The target is a YCII-related domain-containing protein from Chlorellaceae, possibly a single domain of the full protein. The site is a helix, a neighbouring strand and the loop joining them, and the binder is a nanobody. All the structures and binding effects here come from computation, not measurement.

Target sequence: MQASAASGNTYHVLQYKFVPDMETKRAPVRQAHLDYLKNLADEKKLAMGGALVEPLDSSLLIFRNISKEEVEKIAVEDPYTKGDLVAEWTVRRYMRVVGDAE

Starting nanobody: QVQLVESGGGLVQAGGSLRLSCAASGYAFKFISIGWFRQAPGKEREGVAAMRTKDGSTLYADSVKGRFTISRDKGKNTVYLQMDSLKPEDTATYYCAALGGRLSGSTADHWGQGTQVTVSS

A model of the two together, with the target as the first chain:
């Protein structure tokens, strides 16, 4: 199947819902998680990544030009998931209408 | 890489029992949970039961609580749904699914082909 004729890029959103007390619980693995995300950004796979704060209870990670299955693998292998800090994750296809997220 | 195959459906009288099986790939057990969903004709697919892969804790829809039991055979990559005290309203296609979280009717990412359960009055 050909990529979208309008943009050429495809996007998926990975959302995490964190466990309670995430700010304290993430301390021993946070640097590993940040390094993990940095590598994905360096590979041009992660377009934007961050956490929702006040409270720190969820994360939004936007990926480009990789399949849903690859994003699921990324979620499974994330140091946060391996550390039991992620209560739930979901992956959905995302249509970029506006914004400069290349 | 995620593979799920359901079996064990059939026709049963109200009040009877069935046990469904889900043969799941090893990678499916790396998801947060594995669960059962069902869909009756003309209705939305709904979550029935789920088991967290790391600790085996379970969650059930209110409509099946106390009648259905989800379990796992750790020596085999198989998840079961024991269905007791069946009612005609349990008639549906039952699906095994790998989930990134809690039991949710429309959000499961990987599904088996389904197995039909028909409960006659």
């Amino acid at each position: 199947m050909q990529a979208s004729a309008a943009s050429g890029n495809t996007y998926h959103v990975l959302q995490y819902k964190f466990v309670p007390d995430m700010e304290t619980k993430r301390a021993p693995v946070r640097q590993a998680h940040l390094d993990y995300l940095k590598n994905l950004a360096d590979e041009k796979k992660l377009a934007m990544g961050g956490a929702l704060v006040e409270p720190l209870d969820s994360s939004l990670l936007i990926f480009r030009n990789i399949s849903k299955e690859e994003v699921e693998k990324i979620a499974v292998e994330d140091p946060y998931t391996k550390g039991d800090l992620v209560a739930e994750w979901t992956v959905r296809r995302y249509m970029r209408v506006v914004g400069d997220a290349e | 890489q995620v593979q799920l195959v359901e079996s064990g459906g059939g026709l049963v009288q109200a009040g009877g029992s069935l046990r469904l099986s889900c043969a799941a790939s090893g990678y499916a057990f790396k998801f947060i949970s594995i669960g059962w969903f069902r869909q009756a004709p003309g209705k939305e697919r709904e979550g029935v039961a789920a088991m967290r892969t790391k600790d085996g804790s379970t969650l059930y829809a209110d409509s099946v609580k106390g009648r259905f039991t989800i379990s796992r055979d750790k020596g085999k990559n198989t998840v079961y749904l024991q269905m007791d005290s069946l009612k005609p309203e349990d008639t549906a296609t039952y699906y095994c699914a790998a989930l990134g979280g809690r039991l949710s009717g429309s959000t499961a990412d990987h599904w088996g082909q389904g197995t039909q359960v028909t409960v006659s009055s």

Numbering runs sequentially along each chain, without an antibody scheme. Every change is made in the binder, and the residues it contacts, all in the high 60s to low 90s, belong to the target.

The first step pairs K30L in CDR1 with D109T in CDR3. Lys30 rests on target Val76, while Asp109 forms a salt bridge with Lys68 but sits near the like-charged Glu72. The pair appears to improve predicted binding. Leu30 keeps the Val76 contact, Thr109 packs on Lys68 and Glu72 and hydrogen-bonds to the latter, and binder Thr107 gains contact with Glu88. Relieving the repulsion may be worth more than the salt bridge, though Leu30 could also contribute. Both changes carry forward.

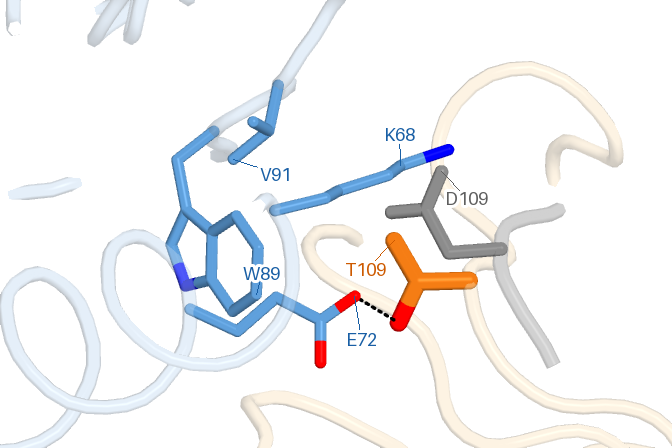
D109T near target Lys68, Glu72, Trp89 and Val91, with the old side chain gray, the new one orange and target residues blue. Dashes in these pictures mark polar contacts in a single prediction; the text goes by what most predictions agree on, which may be fewer bonds.

Next come L30R and T109L, replacing the leucine on target Val76 and the threonine against Lys68 and Glu72. With these in place, the binder is predicted to underperform the best design so far. Arg30 keeps Val76 and adds a salt bridge to Glu77. Leu109 touches Trp89 and hydrogen-bonds to Lys68 through the backbone, but leaves Glu72. Losing that fit may outweigh the new salt bridge, but either change could be responsible. Neither is kept.

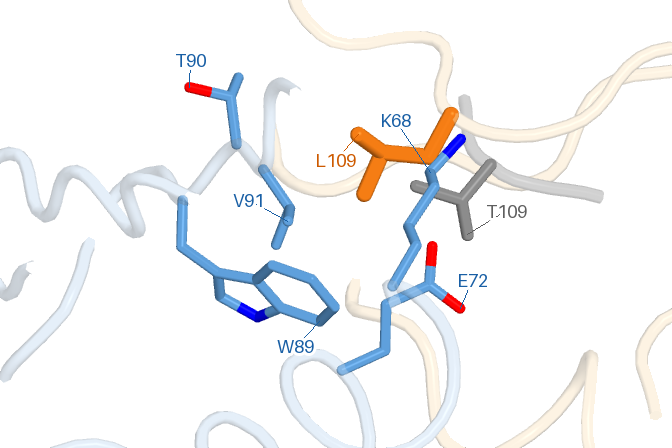
T109L with target Lys68, Glu72, Trp89, Thr90 and Val91.

F31Y and I32V alter two CDR1 neighbours. Phe31 lies against target Glu72 and Trp89, and Ile32 against Val86, Glu88 and Trp89. Following these changes, the complex shows impaired predicted binding. Tyr31 hydrogen-bonds to Glu72 and packs on Val76 and Trp89, while Val32 only grazes Ala87 and Trp89. Binder Tyr27 gains a hydrogen bond to Glu77, and Thr109 trades its bond to Glu72 for contact with Trp89. The shorter valine plausibly leaves a gap, though the tyrosine may cost something too. The pair is dropped.

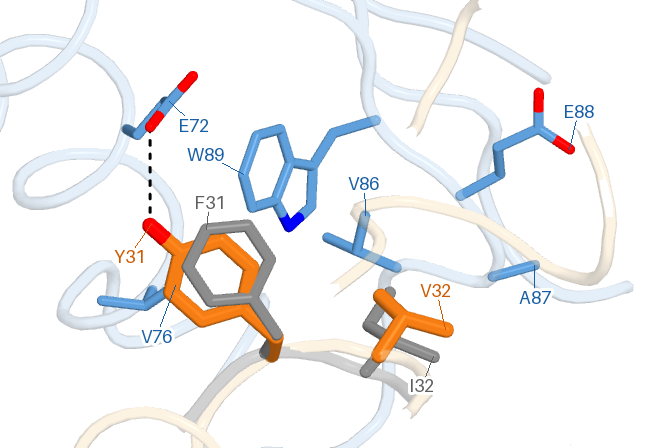
F31Y and I32V among target Glu72, Val76 and Val86 through Trp89.

The next step combines Y27K and T107I. In this model Tyr27 hydrogen-bonds to target Glu72 and packs on Lys73, and Thr107 rests on Glu88 and Thr90. If both are applied, binding is expected to drop sharply. The model no longer places the binder reliably, so there are no new contacts to interpret. An aromatic ring on the helix and a hydroxyl by the strand go at once, and either could matter. Both are discarded.

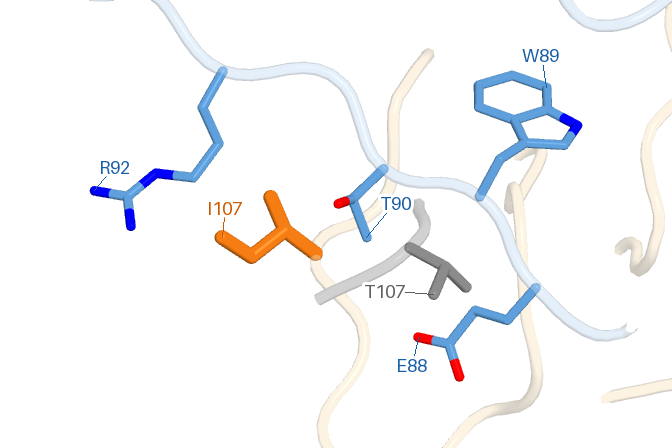
T107I beside target Glu88, Trp89, Thr90 and Arg92.

F31W, on its own, enlarges the ring that touches target Glu72 and Trp89. It appears to strengthen binding in the prediction. Trp31 keeps both contacts and also reaches Val76, while binder Thr109 gives up its hydrogen bond to Glu72 and settles against Trp89. The broad, mostly nonpolar indole likely fills the space between helix and strand better. Trp31 joins the best design so far.

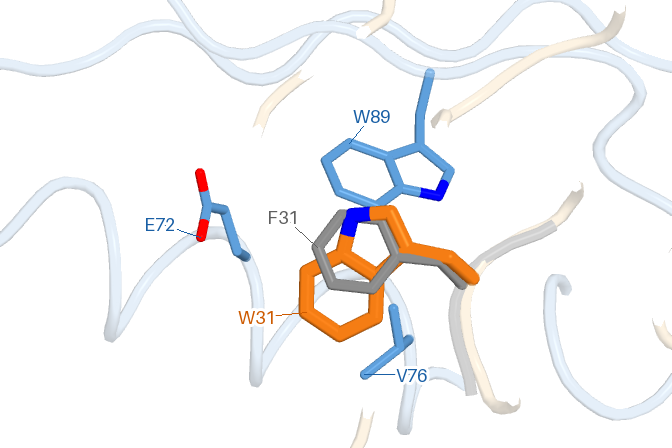
F31W with target Glu72, Val76 and Trp89.

T109Q lengthens the residue now packed against target Glu72 and Trp89. With glutamine there, the modelled binder falls far behind the best design so far. Gln109 hydrogen-bonds to Lys68 but loses both packing contacts. The effect spreads to CDR1, where Trp31 loses Val76 and Ile32 loses Glu88. A compact side chain seems to seat the binder better than a long, flexible one, so Thr109 stays.

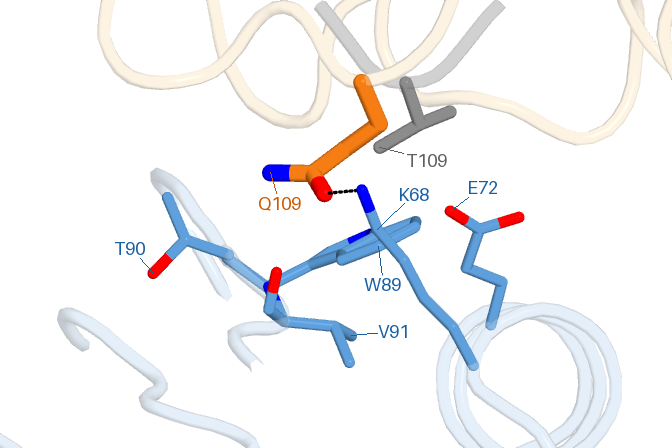
T109Q near target Lys68, Glu72 and Trp89 through Val91.

W31V and I32E come together. Trp31 spans target Glu72, Val76 and Trp89, and Ile32 covers Val86, Glu88 and Trp89. After these changes, predicted binding is severely impaired, and no trustworthy pose emerges. Valine would fill little of the indole's space, and glutamate would put a negative charge near target Glu88. Either might be enough to upset the interface, and neither carries forward.

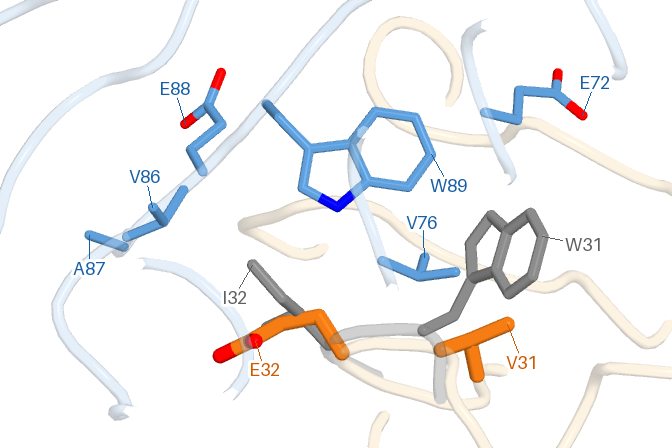
W31V and I32E laid onto the earlier pose, with target Glu72, Val76 and Val86 through Trp89.

Then come L30N and S106R. Leu30 sits on target Val76, while Ser106 in CDR3 only brushes Thr90. If this pair is applied, computed binding goes up. Asn30 still touches Val76, and Arg106 forms a salt bridge with Glu88. Binder Tyr27 also gains Val76, while Ile32 loses Glu88. A long, positive side chain reaching an acidic one is the likeliest source of the gain, although the two changes are never separated. Both enter the best design so far.

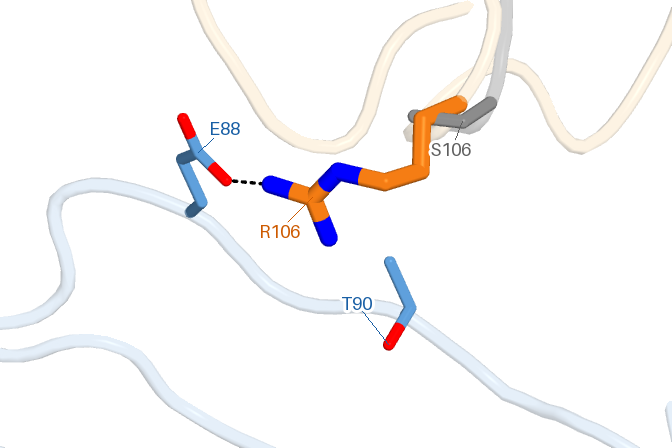
S106R with target Glu88 and Thr90.

W31Y exchanges the indole against target Glu72, Val76 and Trp89 for a phenol. The change appears to weaken predicted binding substantially. Tyr31 hydrogen-bonds to Glu72 and still packs on Val76 and Trp89, but binder Lys54 in CDR2 loses its hydrogen bond to the backbone of Thr81. The contacts only partly explain so large a drop. Perhaps the smaller ring and the need to satisfy its hydroxyl shift the binder. Trp31 is retained.

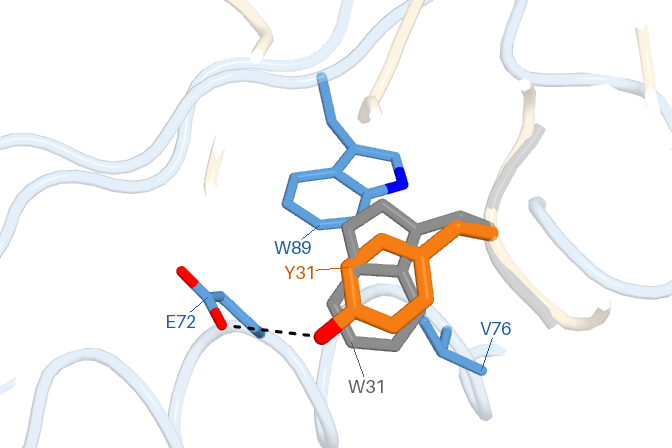
W31Y against target Glu72, Val76 and Trp89.

G101Y adds a large ring in CDR3, where Gly101 makes only marginal contact with target Ala87 and Glu88. With it in place, the binder is predicted to trail the best design so far by a wide margin, and its position becomes uncertain. There may be no room for a ring so near the strand, or the loop may need glycine's backbone freedom. Gly101 stays.

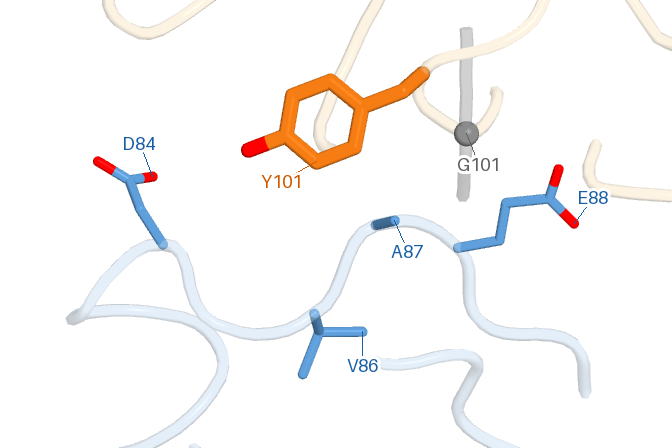
G101Y laid onto the earlier pose, near target Asp84, Val86, Ala87 and Glu88.

Y27I and T107F make two positions purely hydrophobic. Tyr27 now packs on target Val76 and hydrogen-bonds to Glu77, and Thr107 lies against Glu88. Following the pair, the complex shows far poorer predicted binding, with no dependable pose. Isoleucine cannot make the bond to Glu77, and phenylalanine may crowd the acidic Glu88. Their effects cannot be told apart, and both are set aside.

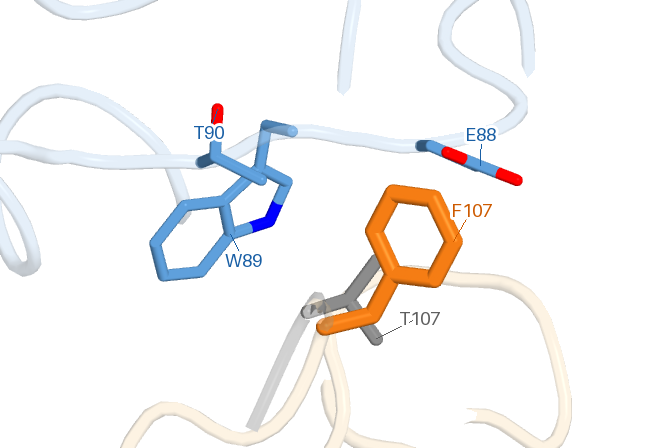
T107F laid onto the earlier pose, beside target Glu88, Trp89 and Thr90.

W31F restores the original residue where tryptophan touches target Glu72, Val76 and Trp89. If it is applied, binding is expected to go down. Phe31 holds Glu72 and Trp89 but misses Val76. Binder Tyr27 picks up Lys73, and Thr109 swaps its Trp89 contact for the hydrogen bond to Glu72. This mirrors the earlier F31W step and again suggests that the larger ring fills the site better. Trp31 remains.

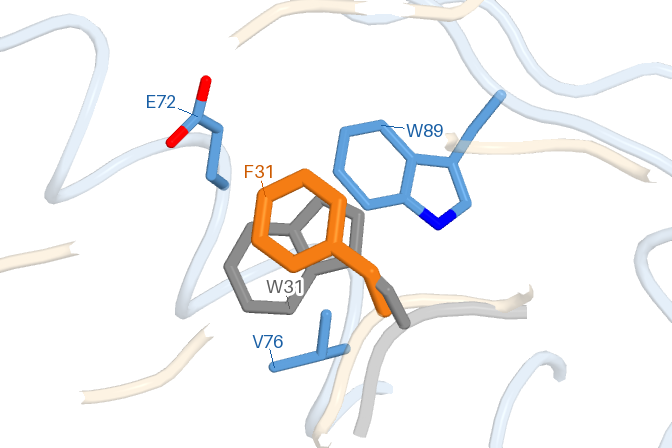
W31F with target Glu72, Val76 and Trp89.

R52T and G100Q involve two polar contacts. Arg52 in CDR2 forms a salt bridge with target Asp84, and Gly100 in CDR3 makes a backbone-to-backbone hydrogen bond with Trp89. The pair appears to impair modelled binding heavily, leaving the pose unresolved. Threonine has neither the charge nor the reach of arginine, and a side chain at 100 could push the two backbones apart. Either explanation fits, and neither change is adopted.

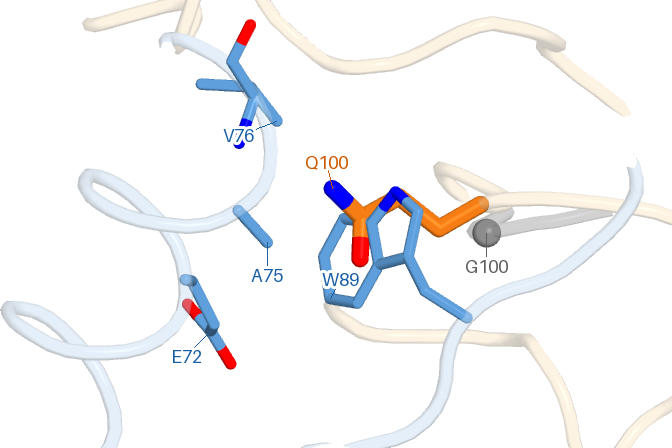
G100Q laid onto the earlier pose, with target Glu72, Ala75, Val76 and Trp89.

T107I is now tried alone, replacing the threonine that rests on target Glu88. With this change, the binder is predicted to fall well short of the best design so far. Ile107 still packs on Glu88, but the neighbouring Arg106 loses its salt bridge to that residue. A larger, nonpolar side chain probably suits this charged spot poorly. T107I may therefore also have contributed to the earlier drop alongside Y27K, although that design had no Arg106 to disturb. Thr107 is kept.

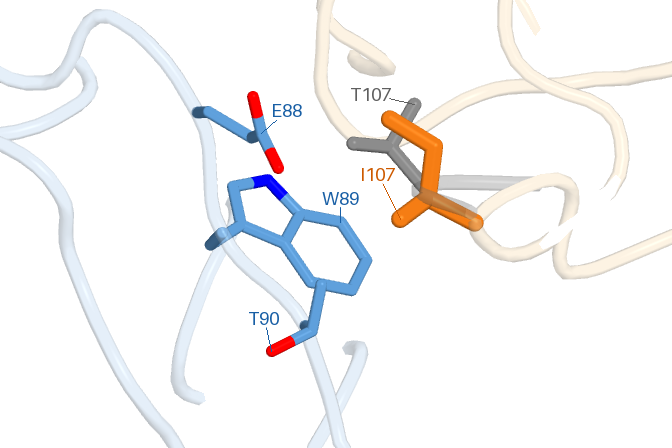
T107I with target Glu88, Trp89 and Thr90.

Y27R and I32K put two positive charges into CDR1. Tyr27 contacts target Val76 and Glu77, and Ile32 now packs only on Trp89. Following these changes, computed binding is much weaker and the binder cannot be placed with confidence. Despite the acidic residues nearby, flexible charged side chains may be poor substitutes for packing on Val76 and Trp89. Which change matters more is unknown, and both are dropped.

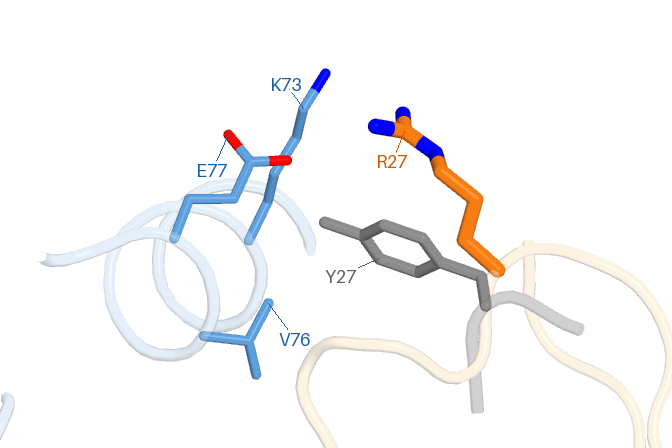
Y27R laid onto the earlier pose, near target Lys73, Val76 and Glu77.

G100F comes paired with T107I. Gly100 hydrogen-bonds backbone to backbone with target Trp89, and Thr107 touches Glu88. If both are applied, binding is predicted to fall steeply, without a credible pose. A ring at 100 might obstruct the approach to the strand, but T107I alone already causes a large drop, so this says little about G100F. Neither carries forward.

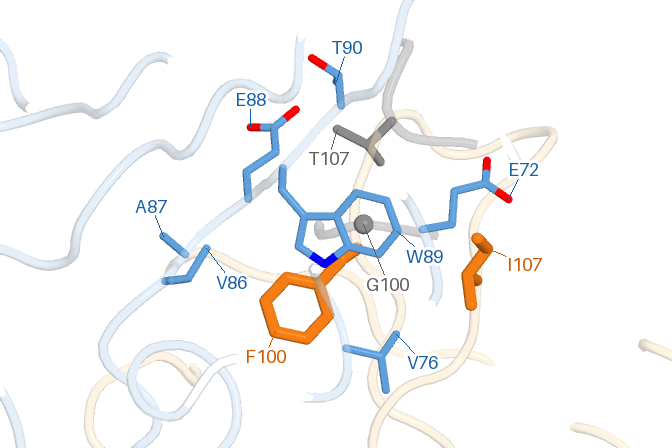
G100F and T107I with target Glu72, Val76 and Val86 through Thr90.

The best design overall is the one from the L30N and S106R step, which differs from the start by K30N, F31W, S106R and D109T. It is predicted to bind far better than the starting nanobody, and its interface is modelled with confidence.

Final sequence: QVQLVESGGGLVQAGGSLRLSCAASGYAFNWISIGWFRQAPGKEREGVAAMRTKDGSTLYADSVKGRFTISRDKGKNTVYLQMDSLKPEDTATYYCAALGGRLSGRTATHWGQGTQVTVSS

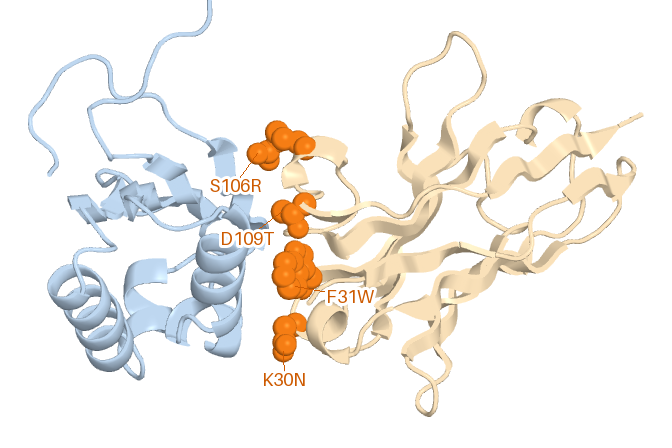
The final complex, with the target pale blue, the binder pale orange and the side chains that differ from the start as orange spheres.

For this target, the predictions favor a large aromatic at binder position 31, spanning target Glu72, Val76 and Trp89. Tryptophan beats both phenylalanine and tyrosine in direct comparisons. Around it, they favor Tyr27 on Val76 and Glu77, and Ile32 on Trp89, though those two are only changed in pairs. Position 30 looks more permissive, since every residue tried there touches Val76.

The target's acidic residues are met by Arg52 and Lys54 at Asp84, Arg106 at Glu88 and a hydrogen bond from His110 to Glu72. Lys54 also bonds to the backbone of Thr81 and Lys82, but neither it nor His110 is ever varied. In CDR3, the models favor compact threonines at 107 and 109, glycine at 101, and probably glycine at 100, where the backbone pairs with Trp89.

The predictions argue against bulk at 101, larger hydrophobic residues at 107 and a long side chain at 109. More tentatively, they disfavor a negative charge next to Glu72 and charged replacements at 27 or 32. An added hydrogen bond or salt bridge does not guarantee better predicted binding here, especially when existing packing is lost.